A nanobody against a Flavobacterium heavy metal transporter

Our target, from a Flavobacterium heavy metal transporter, has this sequence: MKNIILKTAMIITIIMMSNNLNAQIAKAEIRATGLTCSMCSNAINKQLKNLPEVQEVDTDLNTNTFIVTLKEGNTINPNVFKESVEKAGFFIGSLILTTNSENVLNDKSFVLIEDKKISTNEEVQIQILDKGYVTDKEFKKLAKKYKNIETYLSNAKDVFHIKVVN

The nanobody we start from has 119 residues: QVQLAETGGGLVQPGGARTLSCAASESIDSFYKMGWYRQAPGKPRELVAEIRSSGLTIYGDSLKGRFTISRDNAANTVNLQMNNLAPEDTALYYCNALLIDGDIATLYWGQGTQVTVSS

The site spans several strands of the target, along with loops and a helix carrying Glu138 and Leu142. Numbering runs sequentially along each chain, with no antibody scheme. All the structures and binding effects we will look at are computed, and none is measured.

In the starting model, the binder's Lys33 in CDR1 and Arg52 in CDR2 form salt bridges with the target's Glu29, while its Ser53 and Ser54 hydrogen bond to the target's Asn62 and Asp60. CDR3 reaches across to the target's Gln127, Thr135, Glu138, Lys163 and Val165. We compare each variant with the incumbent, meaning the best design so far, and build on whichever prevails.

We begin with R52L in CDR2 and L107F in CDR3. Predicted binding is greatly reduced. In the incumbent, Arg52 pairs with the target's Glu29 and lies against Asp60 and Ile67, while Leu107 rests on the target's Val165 and Asn166. The variant cannot be placed on the target with confidence, so we have no new contacts to inspect. Leucine offers nothing polar to Glu29, a plausible cost, but the bulkier ring at 107 could also contribute.

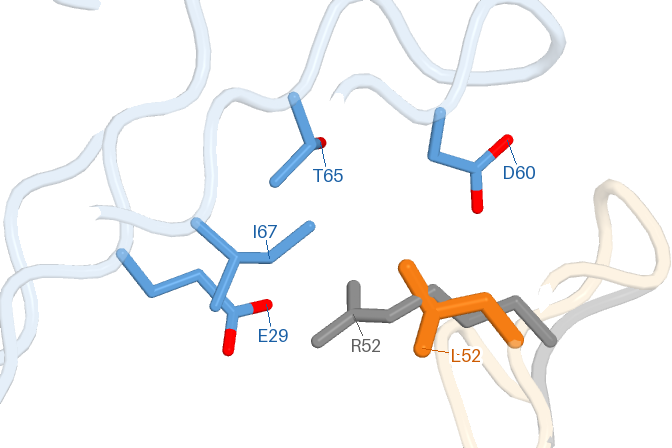
R52L laid onto the earlier pose near the target's Glu29, Asp60 and Ile67, with the old side chain gray, the new one orange and target residues blue. Each close-up shows one of several predicted models, with close polar atoms joined by dashes; the text counts only contacts that most of the models share.

Next comes G102N, in CDR3. This variant is predicted to bind far worse, and its position on the target is uncertain. Gly102 only grazes the target's Glu138, so there is little contact to lose. Glycine does permit tight turns in little space, and the loop may depend on that.

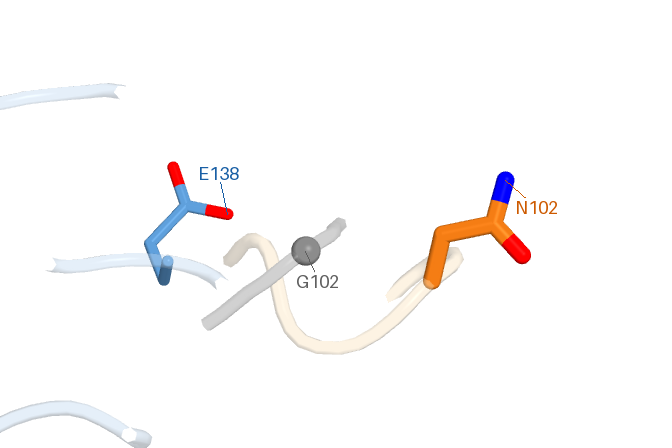
G102N laid onto the earlier pose, beside the target's Glu138.

One residue earlier in the loop, we have D101L. The edit is computed to be strongly unfavorable, again without a reliable pose. Asp101 has no lasting contact with the target, so the interface doesn't explain this result. Perhaps the aspartate helps shape the loop.

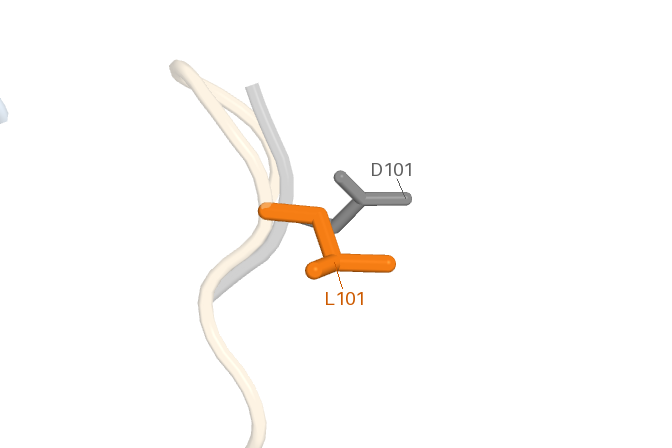
D101L laid onto the earlier pose, with no target residue near enough to draw.

Y32F removes a hydroxyl from CDR1. Predicted binding falls sharply. Tyr32 lies against the target's Arg31 and Thr63, and phenylalanine keeps the ring that could do the same, yet no dependable complex emerges. The old contacts give no clear reason, and we can say only that this starting design tolerates the edit poorly.

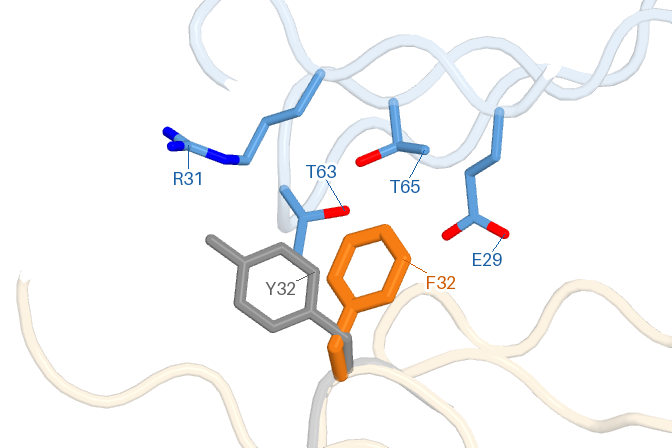
Y32F laid onto the earlier pose, among the target's Glu29, Arg31, Thr63 and Thr65.

Back in CDR3, we make L98V. The variant is predicted to bind much worse and has no trustworthy placement. Leu98 just brushes the target's Ile96 and Val165. Valine is shorter and branches closer to the backbone, so it may fall short of that hydrophobic patch or disturb the base of the loop.

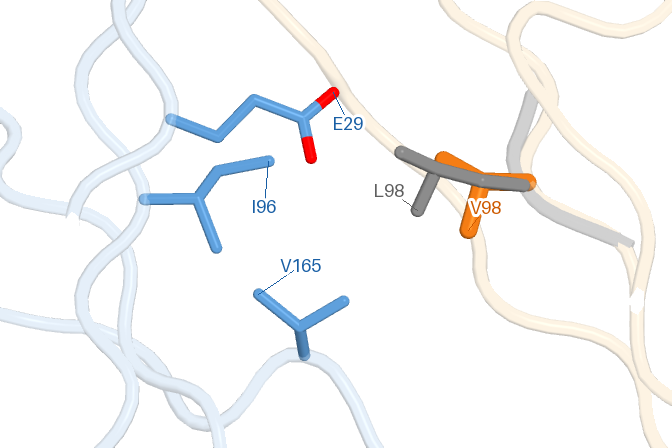
L98V laid onto the earlier pose, near the target's Ile96 and Val165.

Now take S53A, in CDR2. Here predicted binding is heavily reduced. Ser53 hydrogen bonds to the target's Asn62, and alanine lacks the hydroxyl to do so. That bond may help position the starting design, though the variant's pose is too uncertain to confirm it.

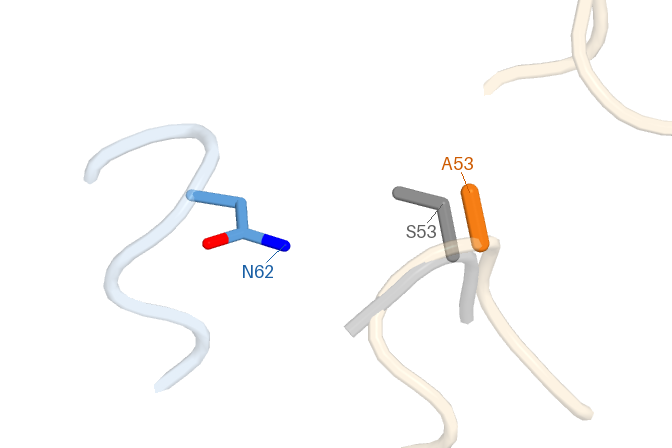
S53A and the target's Asn62.

Its neighbor receives the same edit, S54A. This is computed to be highly unfavorable, and the binding mode is unresolved. Ser54 hydrogen bonds to the target's Asp60 and touches Asn62. A methyl group has nothing to offer a carboxylate, so we can infer that leaving Asp60 without a polar partner here is costly.

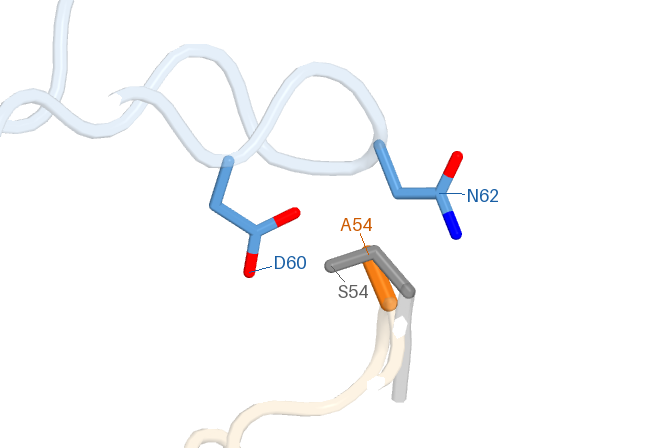
S54A beside the target's Asp60 and Asn62.

The following variant combines K33N, S54H and I104Q, one edit in each CDR. It is predicted to bind far worse, with no credible pose. Asparagine gives up the charge that Lys33 presents to the target's Glu29, and histidine replaces the serine bonded to Asp60. Glutamine puts an amide where Ile104 lies against the target's Glu138, Leu142 and Lys163. Any of these could be responsible.

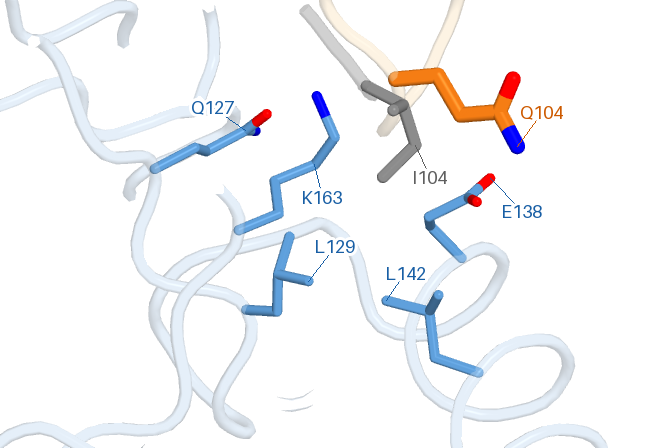
I104Q laid onto the earlier pose, near the target's Glu138, Leu142 and Lys163.

Then we try Y32D, R52I and L98R together. Predicted binding is severely reduced, and the complex cannot be modelled with confidence. The binder loses the ring that lay on the target's Arg31 and Thr63, as well as the arginine paired with Glu29. It also gains a charge beside the target's hydrophobic Ile96 and Val165. Each is a reasonable suspect, and we cannot separate them.

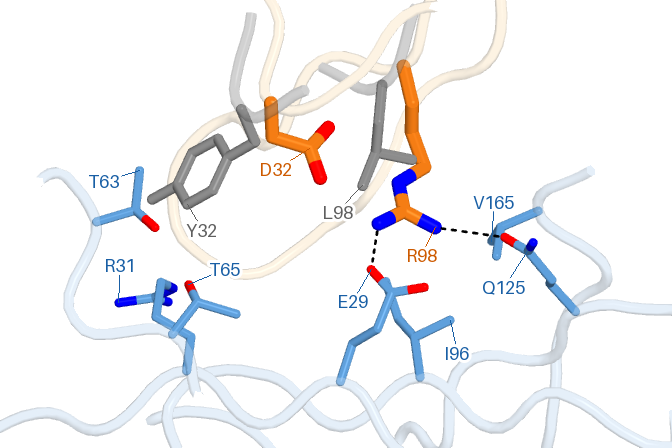
L98R and Y32D, with the target's Glu29, Arg31, Thr63, Ile96 and Val165.

L56F in CDR2 and L107I in CDR3 both swap one hydrophobic residue for another. The pair is computed to be very unfavorable and leaves the pose in doubt. Leu56 rests on the target's Asp60, and Leu107 on Val165 and Asn166. Shape may matter at one or both positions, since phenylalanine is larger than leucine and isoleucine branches differently.

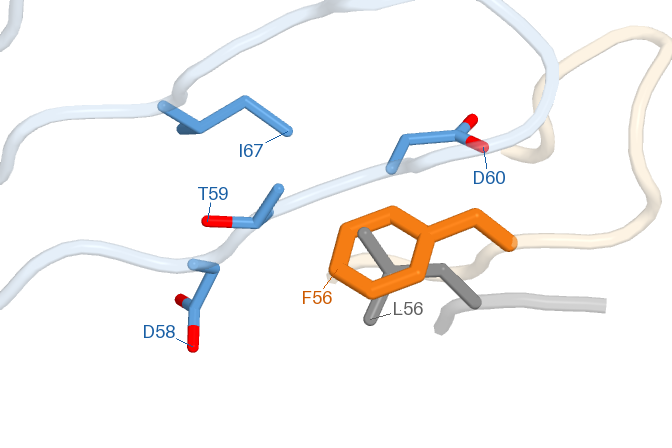
L56F near the target's Asp58, Asp60 and Ile67.

Our next pair is I58F in CDR2 and I100L in CDR3. Predicted binding is improved. Where Ile58 touched the target's Ile67, Phe58 covers both Ile67 and Asp58. Leu100 keeps a faint contact with the target's Ser94 and now also skims Arg31. Elsewhere, the binder's Lys33 gains a hydrogen bond to Gln125 and its Leu98 settles onto Val165, while its Leu56 leaves Asp60 and its Ala105 leaves Ile96. A broad ring lying across the target's strands is a likely explanation, but neither edit is tested alone. Both go forward in the new incumbent.

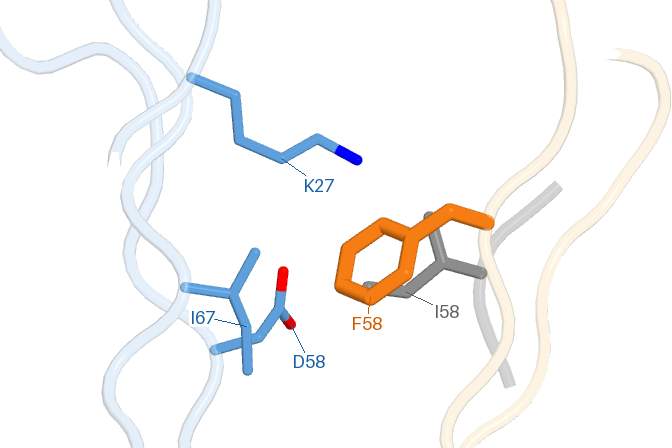
I58F with the target's Lys27, Asp58 and Ile67.

On this design we make Y32K, E50F and S54Q. The variant is predicted to bind much worse, and no convincing pose is found. In the incumbent, Tyr32 now touches and hydrogen bonds to the target's Thr65, and Ser54 still bonds to Asp60. The binder's Glu50, in CDR2, sits near the target's Glu29, so removing its charge might relieve repulsion. Any such relief seems outweighed, perhaps by the lost ring at 32, the new bulk at 50 or the longer side chain at 54.

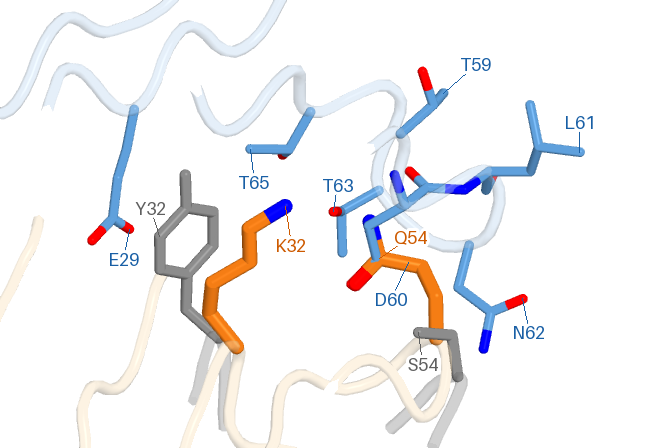
Y32K and S54Q laid onto the earlier pose, near the target's Glu29, Asp60, Asn62 and Thr65.

Now consider Y32F, R52Y and S54K. Together they are computed to be favorable, and all three enter the incumbent. Phe32 gives up the hydrogen bond to the target's Thr65 but lies against both Thr65 and Glu29. Tyr52 trades the arginine's salt bridge for hydrogen bonds to the target's Lys27 and Glu29, with its ring against Glu29 and Ile67. Lys54 touches the target's Asp60 without the serine's hydrogen bond, though its positive charge may suit that acidic spot. Meanwhile, the binder's Lys33 comes near the like-charged Lys27, and its Ile104 loses touch with Lys163.

Recall that Y32F alone sharply reduced predicted binding in the starting design. Its effect appears to depend on the surrounding residues, or else the accompanying edits outweigh it. We also learn that position 52 can do without a positive charge in this setting, possibly because tyrosine supplies both packing and a polar tip.

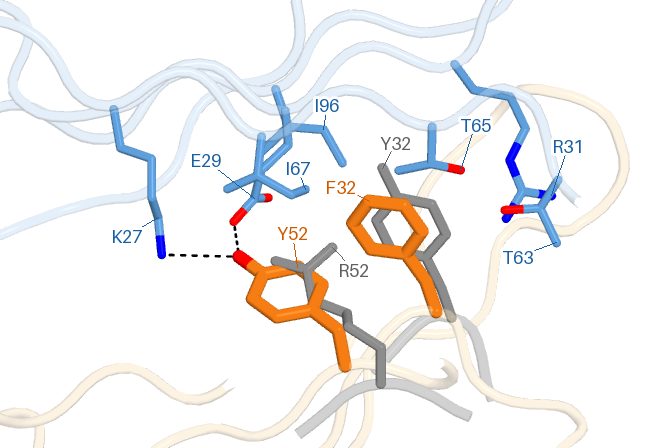
R52Y and Y32F among the target's Lys27, Glu29, Arg31, Thr65 and Ile67.

We return to CDR3 with D103P. Predicted binding drops steeply. Asp103 hydrogen bonds to both the side chain and the backbone of the target's Thr135, and touches Gly93, Val134 and Glu138. Proline retains only the backbone hydrogen bond to Gln127 and the contact with Glu138. The bonds to Thr135 therefore seem worth more than the cost of holding an aspartate near that glutamate, although proline's rigidity may also play a part.

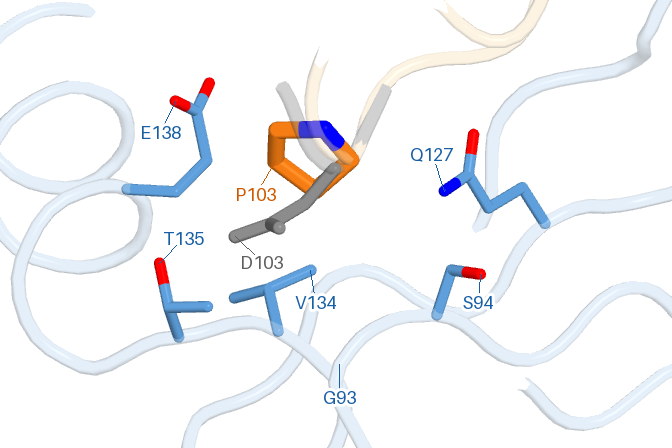
D103P with the target's Gln127, Val134, Thr135 and Glu138.

G55S adds a small side chain to CDR2. This variant is predicted to bind better and becomes the incumbent. Neither glycine nor serine makes a persistent contact with the target, so the contacts don't account for the gain. Serine might steady the loop, but that is conjecture.

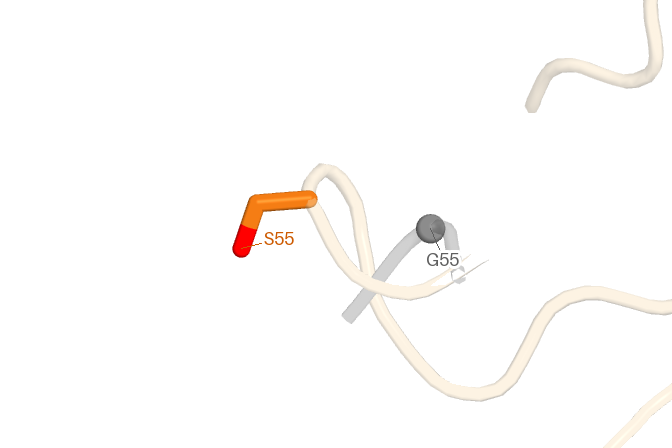
G55S, with no target residue near enough to draw.

We then combine L56P in CDR2 with I104W in CDR3. Predicted binding is greatly reduced. Pro56 touches the target's Asp58, just as Leu56 does in the incumbent. Trp104 leaves the target's Glu138 and reaches Glu114, Leu129, Leu142 and Lys163 instead. So a wider spread of contacts need not help. The large indole may fit awkwardly, or proline may strain CDR2.

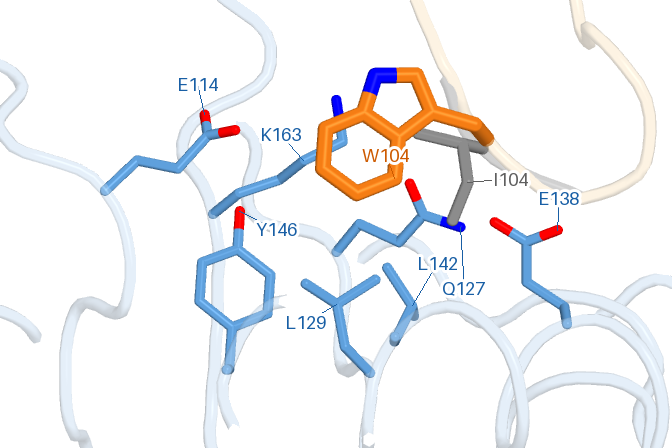
I104W among the target's Glu114, Leu129, Glu138, Leu142 and Lys163.

Another variant brings together F32N, D103A and L107F. It is computed to be strongly unfavorable. Phe32 lies against the target's Glu29, Arg31 and Thr65, whereas Asn32 only grazes Glu29, Arg31 and Thr63. Ala103, like the proline before it, keeps Gln127 and Glu138 but loses Thr135, Gly93 and Val134. Phe107 adds the target's Gln125 to the existing contacts with Val165 and Asn166.

Around these edits, the binder's Tyr37 and Ser53 gain hydrogen bonds to Gln125 and Asp60 respectively, and its Ala105 regains Ile96, while its Leu98 slips off Val165. The gains evidently don't compensate. The loss at Thr135 echoes D103P, though we cannot assign this result to a single edit.

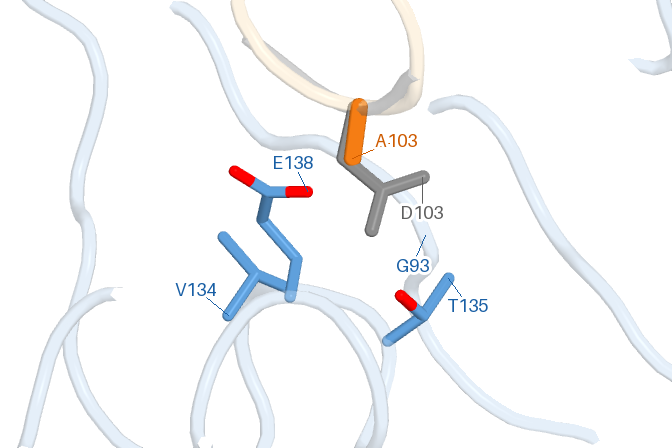
D103A with the target's Gly93, Val134, Thr135 and Glu138.

We also test L100S, in CDR3. The variant is predicted to bind far worse. In the incumbent, Leu100 rests against the target's Arg31, and serine replaces that packing with a backbone hydrogen bond to the same residue. The binder's Leu98 also loses its contacts with Ile96 and Val165. This suggests that hydrophobic bulk at 100 helps seat the neighboring part of the loop.

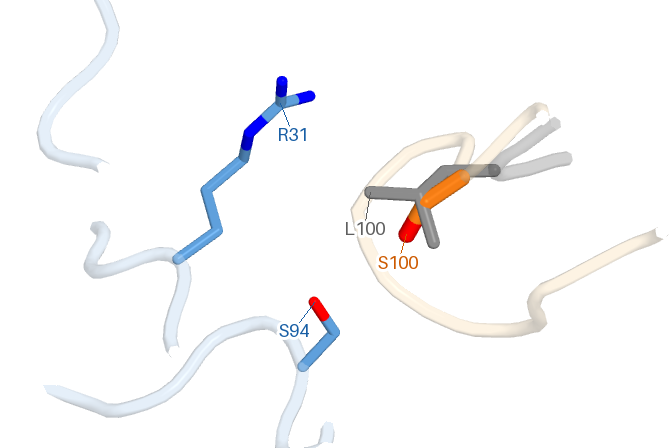
L100S near the target's Arg31 and Ser94.

The best design overall thus carries Y32F, R52Y, S54K, G55S, I58F and I100L. It is predicted to bind far better than the start, and its interface is modelled with confidence.

Here is its sequence: QVQLAETGGGLVQPGGARTLSCAASESIDSFFKMGWYRQAPGKPRELVAEIYSKSLTFYGDSLKGRFTISRDNAANTVNLQMNNLAPEDTALYYCNALLLDGDIATLYWGQGTQVTVSS

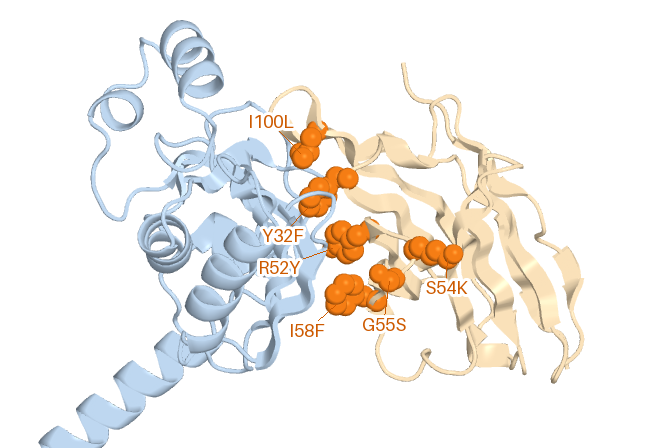
The final complex, with the target pale blue, the binder pale orange and the side chains that differ from the start as orange spheres.

What does this target want from a binder? Across its strands, the predictions favor aromatic residues: Phe32 over the target's Glu29, Arg31 and Thr65, Tyr52 bonded to Lys27 and Glu29, and Phe58 over Asp58 and Ile67. These arrived with other edits, so they are best taken as a set, along with Lys54. Beside them, the binder's Lys33 pairs with Glu29 and its Glu50 with Lys27. The predictions also favor serine at binder positions 53 and 55.

In CDR3, they favor Asp103 bonded to the target's Thr135, with backbone hydrogen bonds from positions 103 and 105 to Gln127 and from 105 to Lys163. Aliphatic side chains supply the packing: Leu98 on the target's Ile96 and Val165, Leu100 on Arg31, Ile104 on Glu138, and Leu107 on Val165 and Asn166.

The predictions argue against shortening the side chains at 98 or 100, removing the carboxylate at 103, or stripping the polar groups from 53 or 54. They also counsel caution with Asp101 and Gly102, where the replacements tried greatly reduce predicted binding even though these residues make little or no contact with the target.